Designing a nanobody against a DUF971 family protein

The target, a DUF971 family protein from Candidatus Kryptonia: MLCPTKIERVNDKLKFTWNDGYESVLSLKFLRDNCPCAVCSAERDESSLIKLPVSGQYEIKEINLVGNYGIQITWGDGHNTGIYDFEYLRNLKEE

The starting binder, a nanobody: QVQLQESGGGSVQAGGSLKLSCAASGRISTILTMGWFRQAPGQDREFVATINWDGRALYADSVKGRFTISRDNAKNTGYLQMNSLKPEDTAVYYCAALVREDEDPFEISLYWGQGTQVTVSS

Predicted structure:
């Protein structure tokens, strides 16, 4: 089963080291913009929505291991409803 | 680096109880989450329970009401009390811990124990 062994913050990014030796680097903005919770997913589908910036929305307050092989990220604005499972994280691609 | 030492596994009759322990040692600033996963032969490792630093616990549906996870933050030790054991609970039980080792630089690592066998006979 693929899972991360280490998560490191490097400037505005998180570096994930995986148990198969793979490394992925994802910006905090990209991770937040791709939060998998139902509300965030619905908002991405609504092209007419105007989103105002929220202080701390791209800052990490806490990370926890949850459920069937995933992490919950608590953002600086208090948002914490997304569970990033390891399969989802592994398949995220930031250009 | 951090090491996880599991204990408390063994054999028990159906309906019996066991208590697993997982002691974490090494360079630890905070244990964000401690948890238990299990793997039966020929199956994928499945989630059993986790407990966060603040004591909030989450359980797989298959163990709710029978298993209780707890932790002693002063001892860096987690516990899994397993009651009303059934033959389908037979598996190798792995402790997992998501650990913050150092605040500067930020570093979080996921550690696994070597596993302890739990066997429940009918």
């Amino acid at each position: 089963m693929l899972c991360p062994t280490k998560i490191e913050r490097v400037n505005d990014k998180l570096k994930f080291t995986w148990n198969d030796g793979y490394e992925s680097v994802l910006s905090l903005k990209f991770l937040r913009d791709n939060c998998p919770c139902a509300v965030c997913s619905a908002e991405r589908d609504e092209s007419s929505l105007i989103k105002l910036p929220v202080s701390g929305q791209y800052e990490i307050k806490e990370i926890n291991l949850v459920g069937n092989y995933g992490i919950q990220i608590t953002w600086g604005d208090g948002h914490n409803t997304g569970i990033y499972d390891f399969e989802y994280l592994r398949n995220l691609k930031e250009e | 680096q951090v090491q996880l030492q599991e204990s408390g596994g063994g054999s028990v009759q159906a309906g019996g109880s066991l208590k697993l322990s997982c002691a974490a040692s090494g360079r630890i600033s905070t244990i964000l989450t401690m948890g238990w996963f299990r793997q039966a032969p020929g199956q994928d490792r499945e989630f059993v329970a986790t407990i966060n630093w603040d004591g909030r616990a989450l359980y797989a549906d298959s163990v709710k009401g029978r298993f209780t996870i707890s932790r002693d933050n002063a001892k860096n030790t987690g516990y899994l009390q397993m009651n009303s054991l059934k033959p389908e609970d037979t598996a190798v039980y792995y402790c997992a811990a998501l650990v913050r080792e150092d605040e500067d630089p930020f570093e979080i690592s996921l550690y696994w124990g070597q596993g302890t066998q739990v066997t429940v006979s009918s």

Both chains are numbered sequentially, without an antibody numbering scheme. The site spans two stretches of target strand, T5 to R9 and E62 to V66, and nearby loops. The binder's CDR3 pairs with the first stretch, backbone to backbone, while all three CDRs meet the second and the framework rests on target G67 to Y69. Every structure and binding effect here is computed, not measured. Each mutant carries substitutions in the binder and is compared with the best design so far.

Binder I108 packs on target I63, L110 lies against target C3 and F86, and S109 grazes the strand. What happens to affinity with I108Y+S109A+L110R?

Prediction: affinity falls sharply, and no reliable pose emerges. A bulky ring and a charge may fit poorly on this hydrophobic surface.

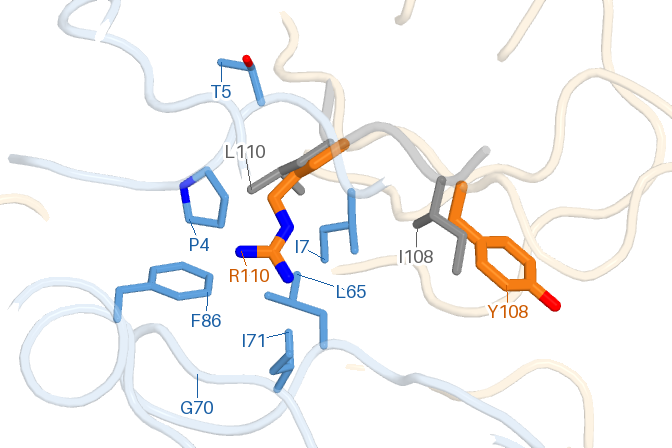
L110R and I108Y overlaid on the earlier pose near target I7, L65 and F86, with old side chains gray, new ones orange and target residues blue. Dashes in these pictures mark polar contacts in a single prediction; a bond that most other predictions lack is treated as absent in the text.

Binder T33 hydrogen-bonds to target N64 and the L65 backbone, while L32 only brushes I63 and N64. How would you characterise L32Q+T33Y+L110N?

Prediction: highly unfavourable, with the binder's placement uncertain. Tyrosine probably cannot reproduce threonine's close bonds, and asparagine offers target F86 little nonpolar surface.

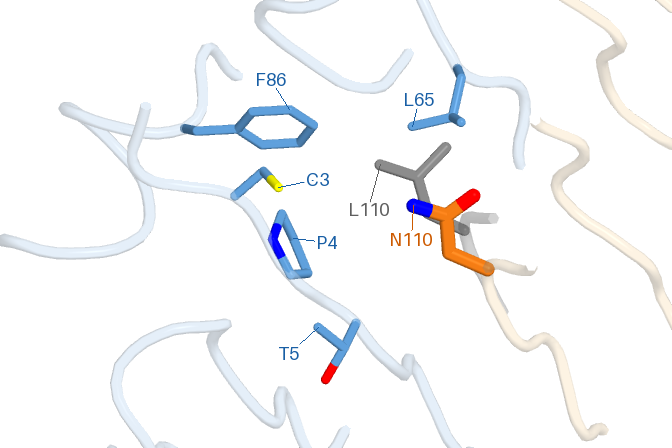
L110N beside target C3, L65 and F86.

Binder T33 also packs on target L65, which T50 just reaches. Does T33Y+T50I+I108D bind more tightly than the best design so far?

Prediction: no, far more weakly, with no dependable pose. Crowding at target L65 or a carboxylate against I63 could each be responsible.

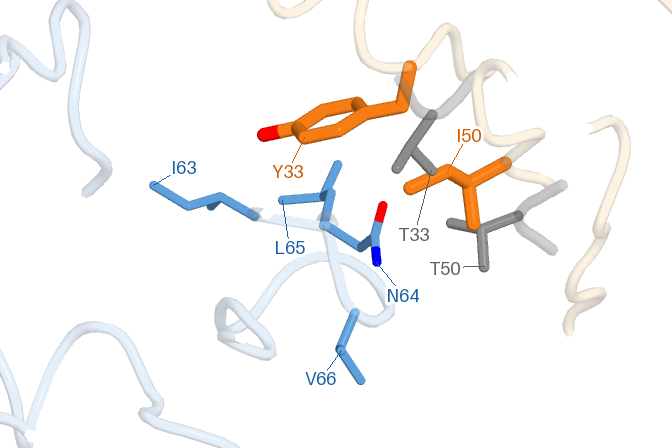
T33Y and T50I near target I63 to V66.

Binder A57 has no steady target contact, I108 bonds to the backbone of target I7, and S109 skims T5 and K6. Is A57P+I108L+S109R an upgrade or a downgrade?

Prediction: a steep downgrade, without a trustworthy pose. Leucine is a mild change, so suspicion falls on arginine beside the target's positive K6, or proline distorting CDR2.

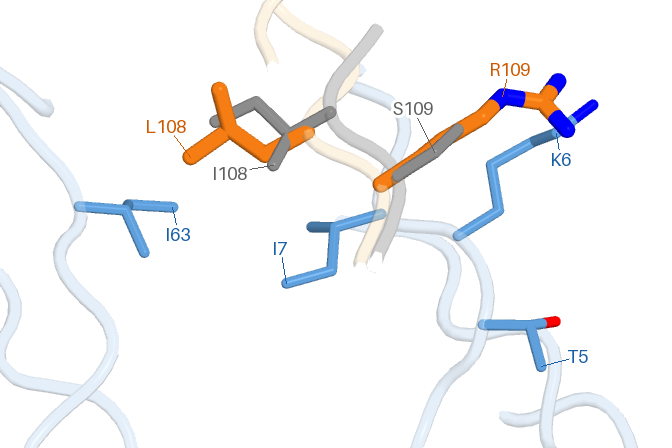
I108L and S109R overlaid on the earlier pose near target K6, I7 and I63.

Binder N52 rests on target N64, F106 on R9 and I63, and I108 on I63. Should we expect N52H+F106E+I108R to leave binding intact or change it?

Prediction: change it, much for the worse, leaving the pose unresolved. Replacing both hydrophobic neighbours of target I63 with charges is a plausible cause.

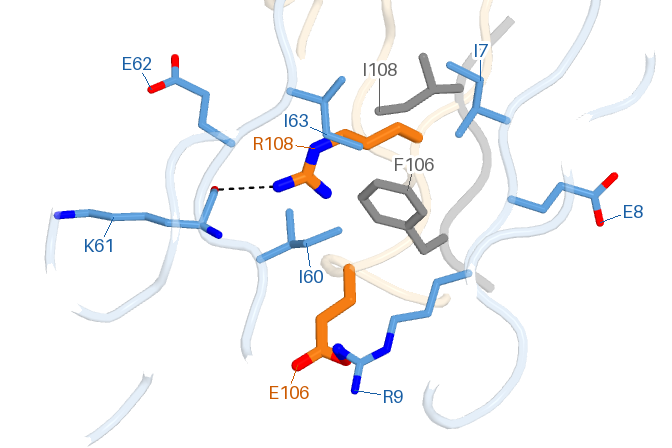
I108R and F106E near target I7, R9 and I63.

Binder E107 forms a salt bridge with target K6, which S109 hardly reaches, and between them I108 covers I63. What does E107I+I108L+S109E do to affinity?

Prediction: affinity rises, and this becomes the best design so far. Binder E109 takes over the salt bridge, I107 packs on target K6 and E8, and L108 keeps isoleucine's contacts. Side chains alternate along a strand, so 107 and 109 share a face, and moving the acid may preserve the attraction to K6 while easing repulsion from E8. Leucine at 108 is evidently acceptable, which points the earlier loss toward A57P or S109R.

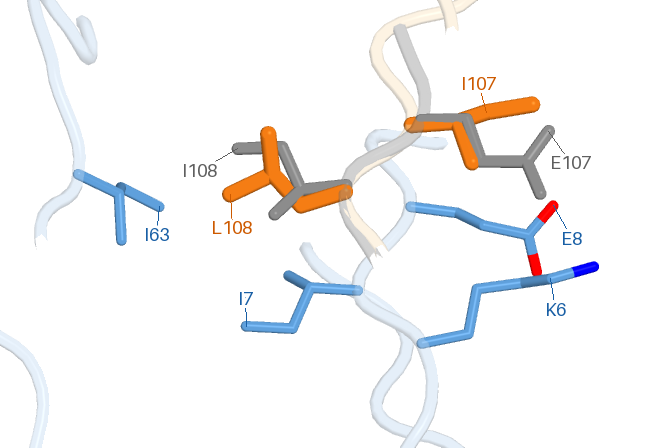
I108L and E107I beside target K6, E8 and I63.

Binder L110 now packs on target L65 and F86, while T33 and N52 still engage N64. What is the effect of T33N+N52Y+L110E?

Prediction: very unfavourable, and no pose can be trusted. Glutamate would be costly to bury, and the other changes may disturb the fit around target N64.

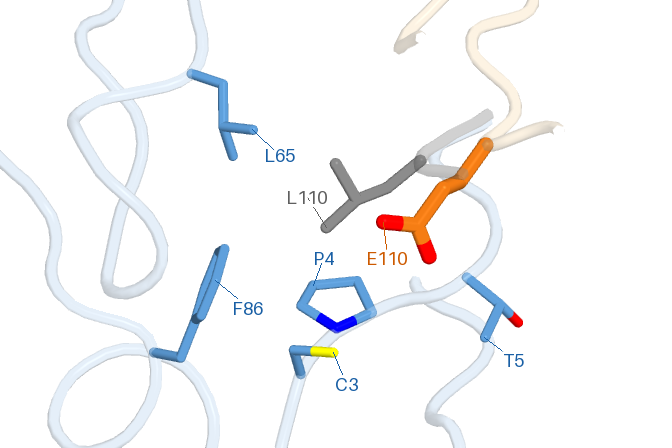
L110E near target C3, L65 and F86.

Binder L108 and L110 flank the salt bridge from E109 to target K6. Does L108M+E109D+L110G bind more tightly?

Prediction: no, binding is much weaker and the placement doubtful. Glycine removes a packing side chain and may loosen the strand, while aspartate shortens the acid's reach.

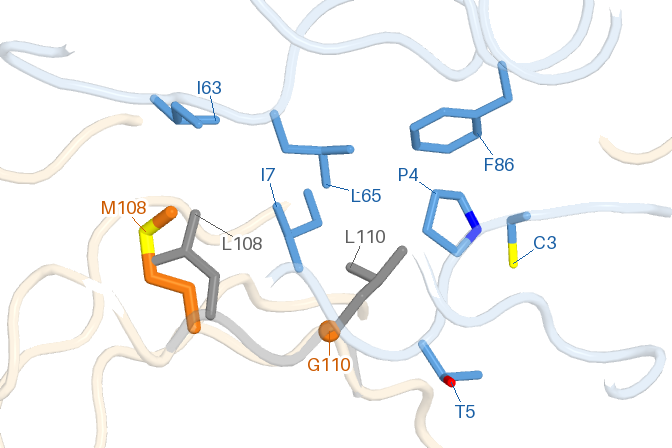
L108M and L110G overlaid on the earlier pose near target I7, I63 and F86.

Binder S29 makes no lasting contact, L32 grazes target I63 and N64, and F106 packs on R9 and I63 while bonding to the R9 backbone. Is S29Y+L32N+F106L an upgrade or a downgrade?

Prediction: an upgrade, and it is carried forward. Binder N32 gains a hydrogen bond to the target I63 backbone, L106 keeps its backbone bond and packs on R9 and I60, and Y29 stays clear. The new bond and repacking may outweigh the framework's lost contacts with target L65 and Y69, though no substitution is isolated.

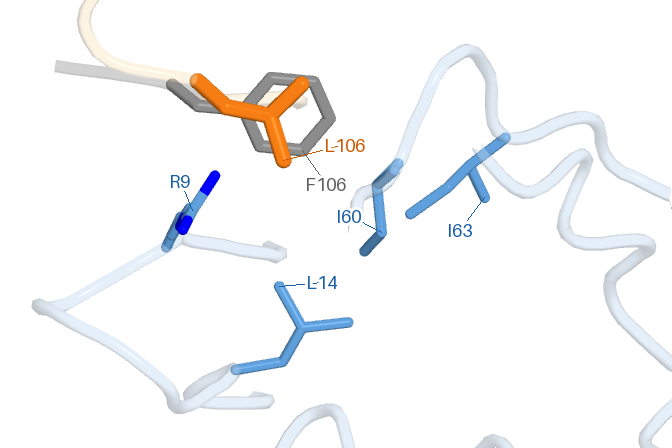
F106L among target R9, L14, I60 and I63.

Binder A57, E101 and D104 all lack steady contact with the target. Will A57T+E101L+D104R leave binding intact or change it?

Prediction: change it, for the better, so these substitutions stay too. The new side chains make no steady contact either, so direct contacts do not explain the gain. Some packing elsewhere is lost, but binder F37 returns to target L65 and Y69, and the R45 backbone bonds to Y69 again.

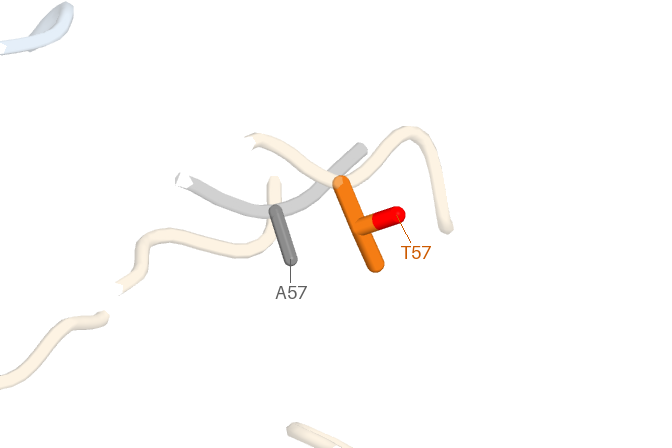
A57T, with no target residue close enough to be drawn.

Binder L106 packs on target R9 and I60, L108 on I7 and I63, and N52 on N64. How does affinity respond to N52F+L106V+L108S?

Prediction: it drops steeply, with no credible pose. Shorter CDR3 side chains probably leave gaps, and phenylalanine may crowd target N64.

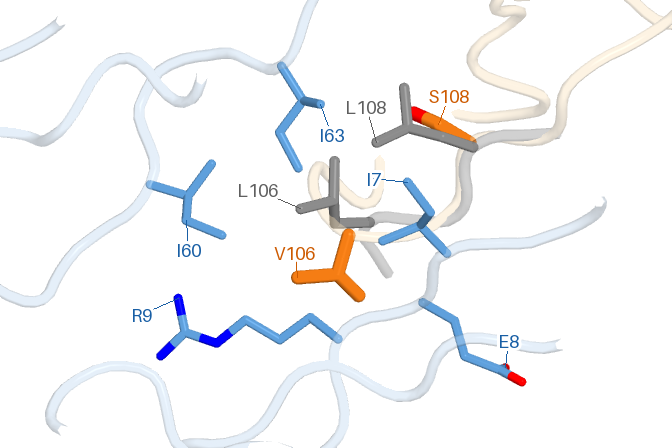
L106V and L108S overlaid on the earlier pose near target I7, I60 and I63.

Binder E109 now simply packs on target K6, next to L108 on its pair of isoleucines. How would you describe the effect of N52S+L108K+E109D?

Prediction: strongly unfavourable, with the pose in doubt. Lysine against a nonpolar patch is a likely problem, though the shorter side chains at 52 and 109 may contribute.

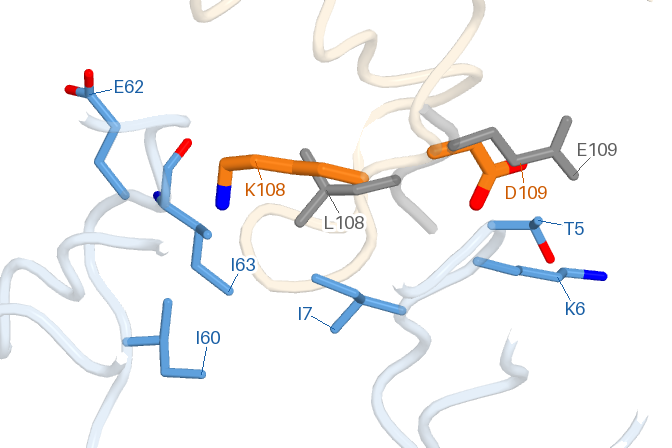
L108K and E109D overlaid on the earlier pose near target K6, I7 and I63.

Binder A96 sits at the edge of target L65, and L106 lies along the positive R9. Is A96I+L106E+L108Q the tighter binder?

Prediction: no, it is far weaker. Yet binder I96 packs on target L65, E106 forms a salt bridge with R9, and both 106 and 108 keep their backbone bonds. Meanwhile position 108 stops packing on target I7, F37 leaves L65 and I107 leaves K6. A new salt bridge apparently cannot repay the lost packing.

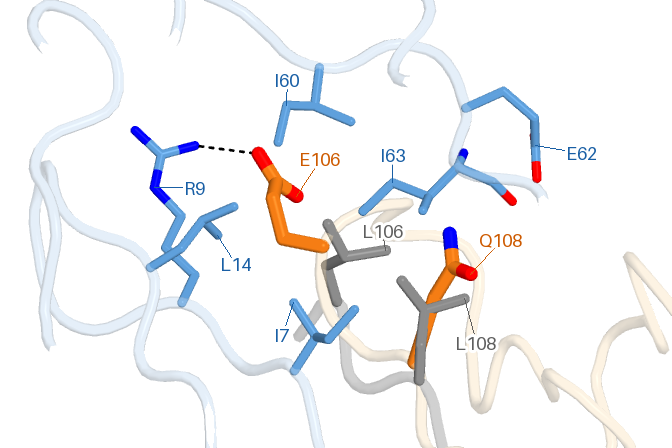
L106E and L108Q near target I7, R9, I60 and I63.

Binder N32 bonds to the target I63 backbone, L98 spans I63 to L65, and L106 meets R9 and I60. Is N32H+L98W+L106E a step up or down?

Prediction: a long step down, and the pose shifts. Binder H32 bonds to target N64, but T33 loses its hydrogen bonds, W98 touches only L65, and E106 retains only packing on R9. Tryptophan's bulk may push the binder out of register.

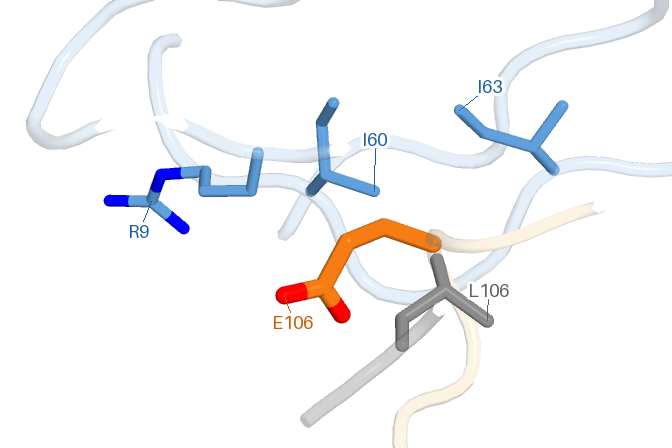
L106E near target R9, I60 and I63, with the old binder laid onto the new pose.

Binder R56 brushes target Q72 and N80, while L106 packs on R9 and I60, and L110 on C3. Should R56T+L106I+L110A preserve binding or alter it?

Prediction: alter it, greatly for the worse, with no convincing pose. Alanine gives up packing, and isoleucine branches nearer the backbone than leucine, so shape may matter as well as hydrophobicity.

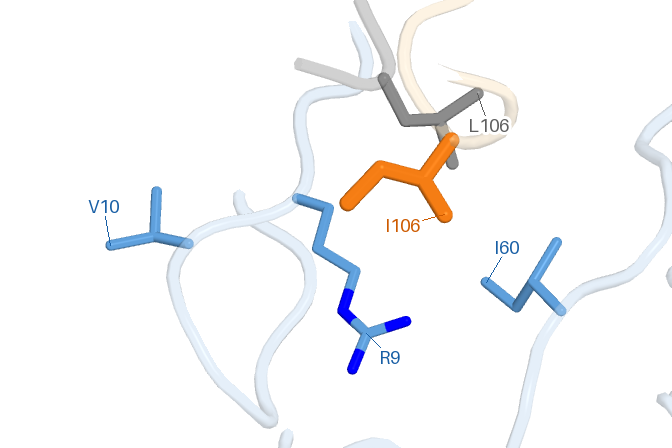
L106I overlaid on the earlier pose near target R9, V10 and I60.

Binder L108 and L110 pair with the backbone of target I7 and T5, and N52 touches N64. Where does affinity go with N52G+L108R+L110F?

Prediction: far down, and the pose is unreliable. Arginine again faces the target's isoleucines, which could mask whether phenylalanine or glycine is tolerated.

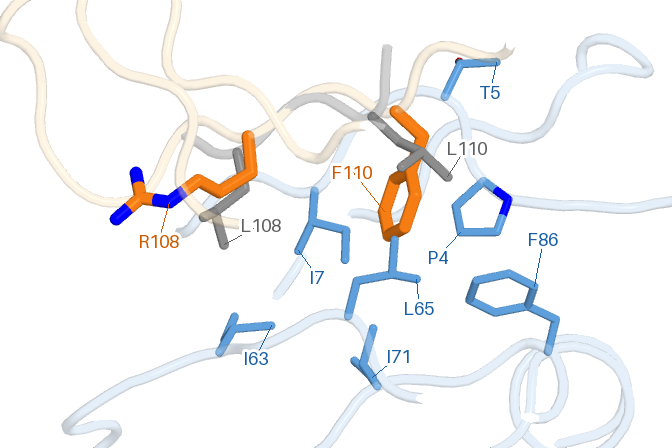
L110F and L108R near target I7, I63, L65 and F86.

Binder N52, L106 and E109 rest on target N64, R9 and K6 respectively. What effect does N52V+L106K+E109A have?

Prediction: a very unfavourable one, with no firm placement. Lysine beside target R9 and the loss of an acid beside K6 probably both worsen the charge match.

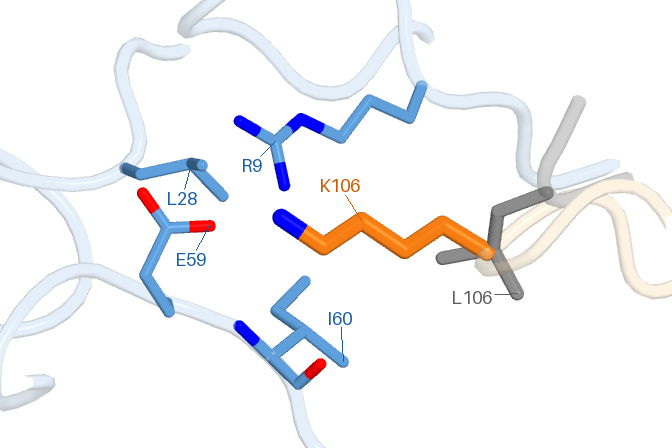
L106K overlaid on the earlier pose near target R9, E59 and I60.

The best design overall combines E107I+I108L+S109E, S29Y+L32N+F106L and A57T+E101L+D104R. It has a confidently modelled interface and is predicted to bind far better than the start.

Its sequence: QVQLQESGGGSVQAGGSLKLSCAASGRIYTINTMGWFRQAPGQDREFVATINWDGRTLYADSVKGRFTISRDNAKNTGYLQMNSLKPEDTAVYYCAALVRLDERPLILELYWGQGTQVTVSS

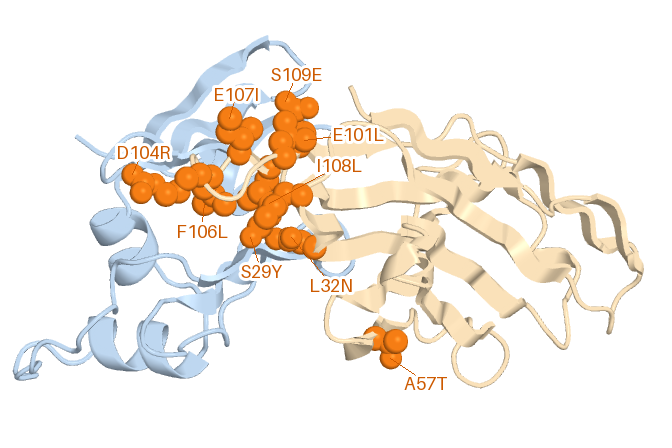
The final complex, target pale blue and binder pale orange, with side chains that differ from the start as orange spheres.

What does this target want from a binder? The predictions favor a CDR3 whose backbone at 106, 108 and 110 pairs with target R9, I7 and T5, with leucine at each position to cover I60, I7, I63 and C3. On the other face, they favor isoleucine at 107 and glutamate at 109 around target K6. Along target I63 to L65, they favor small polar side chains, binder N32, T33 and N52, alongside the nonpolar L98, while framework F37, R45, F47 and W112 hold the G67 to Y69 loop.

They disfavor charged, polar or undersized residues in place of the CDR3 leucines, positive charge beside target K6 or R9, and large rings at binder 33, 52 or 98. Because every mutant combines substitutions, these preferences are inferred from groups of changes, and none is established for a single residue.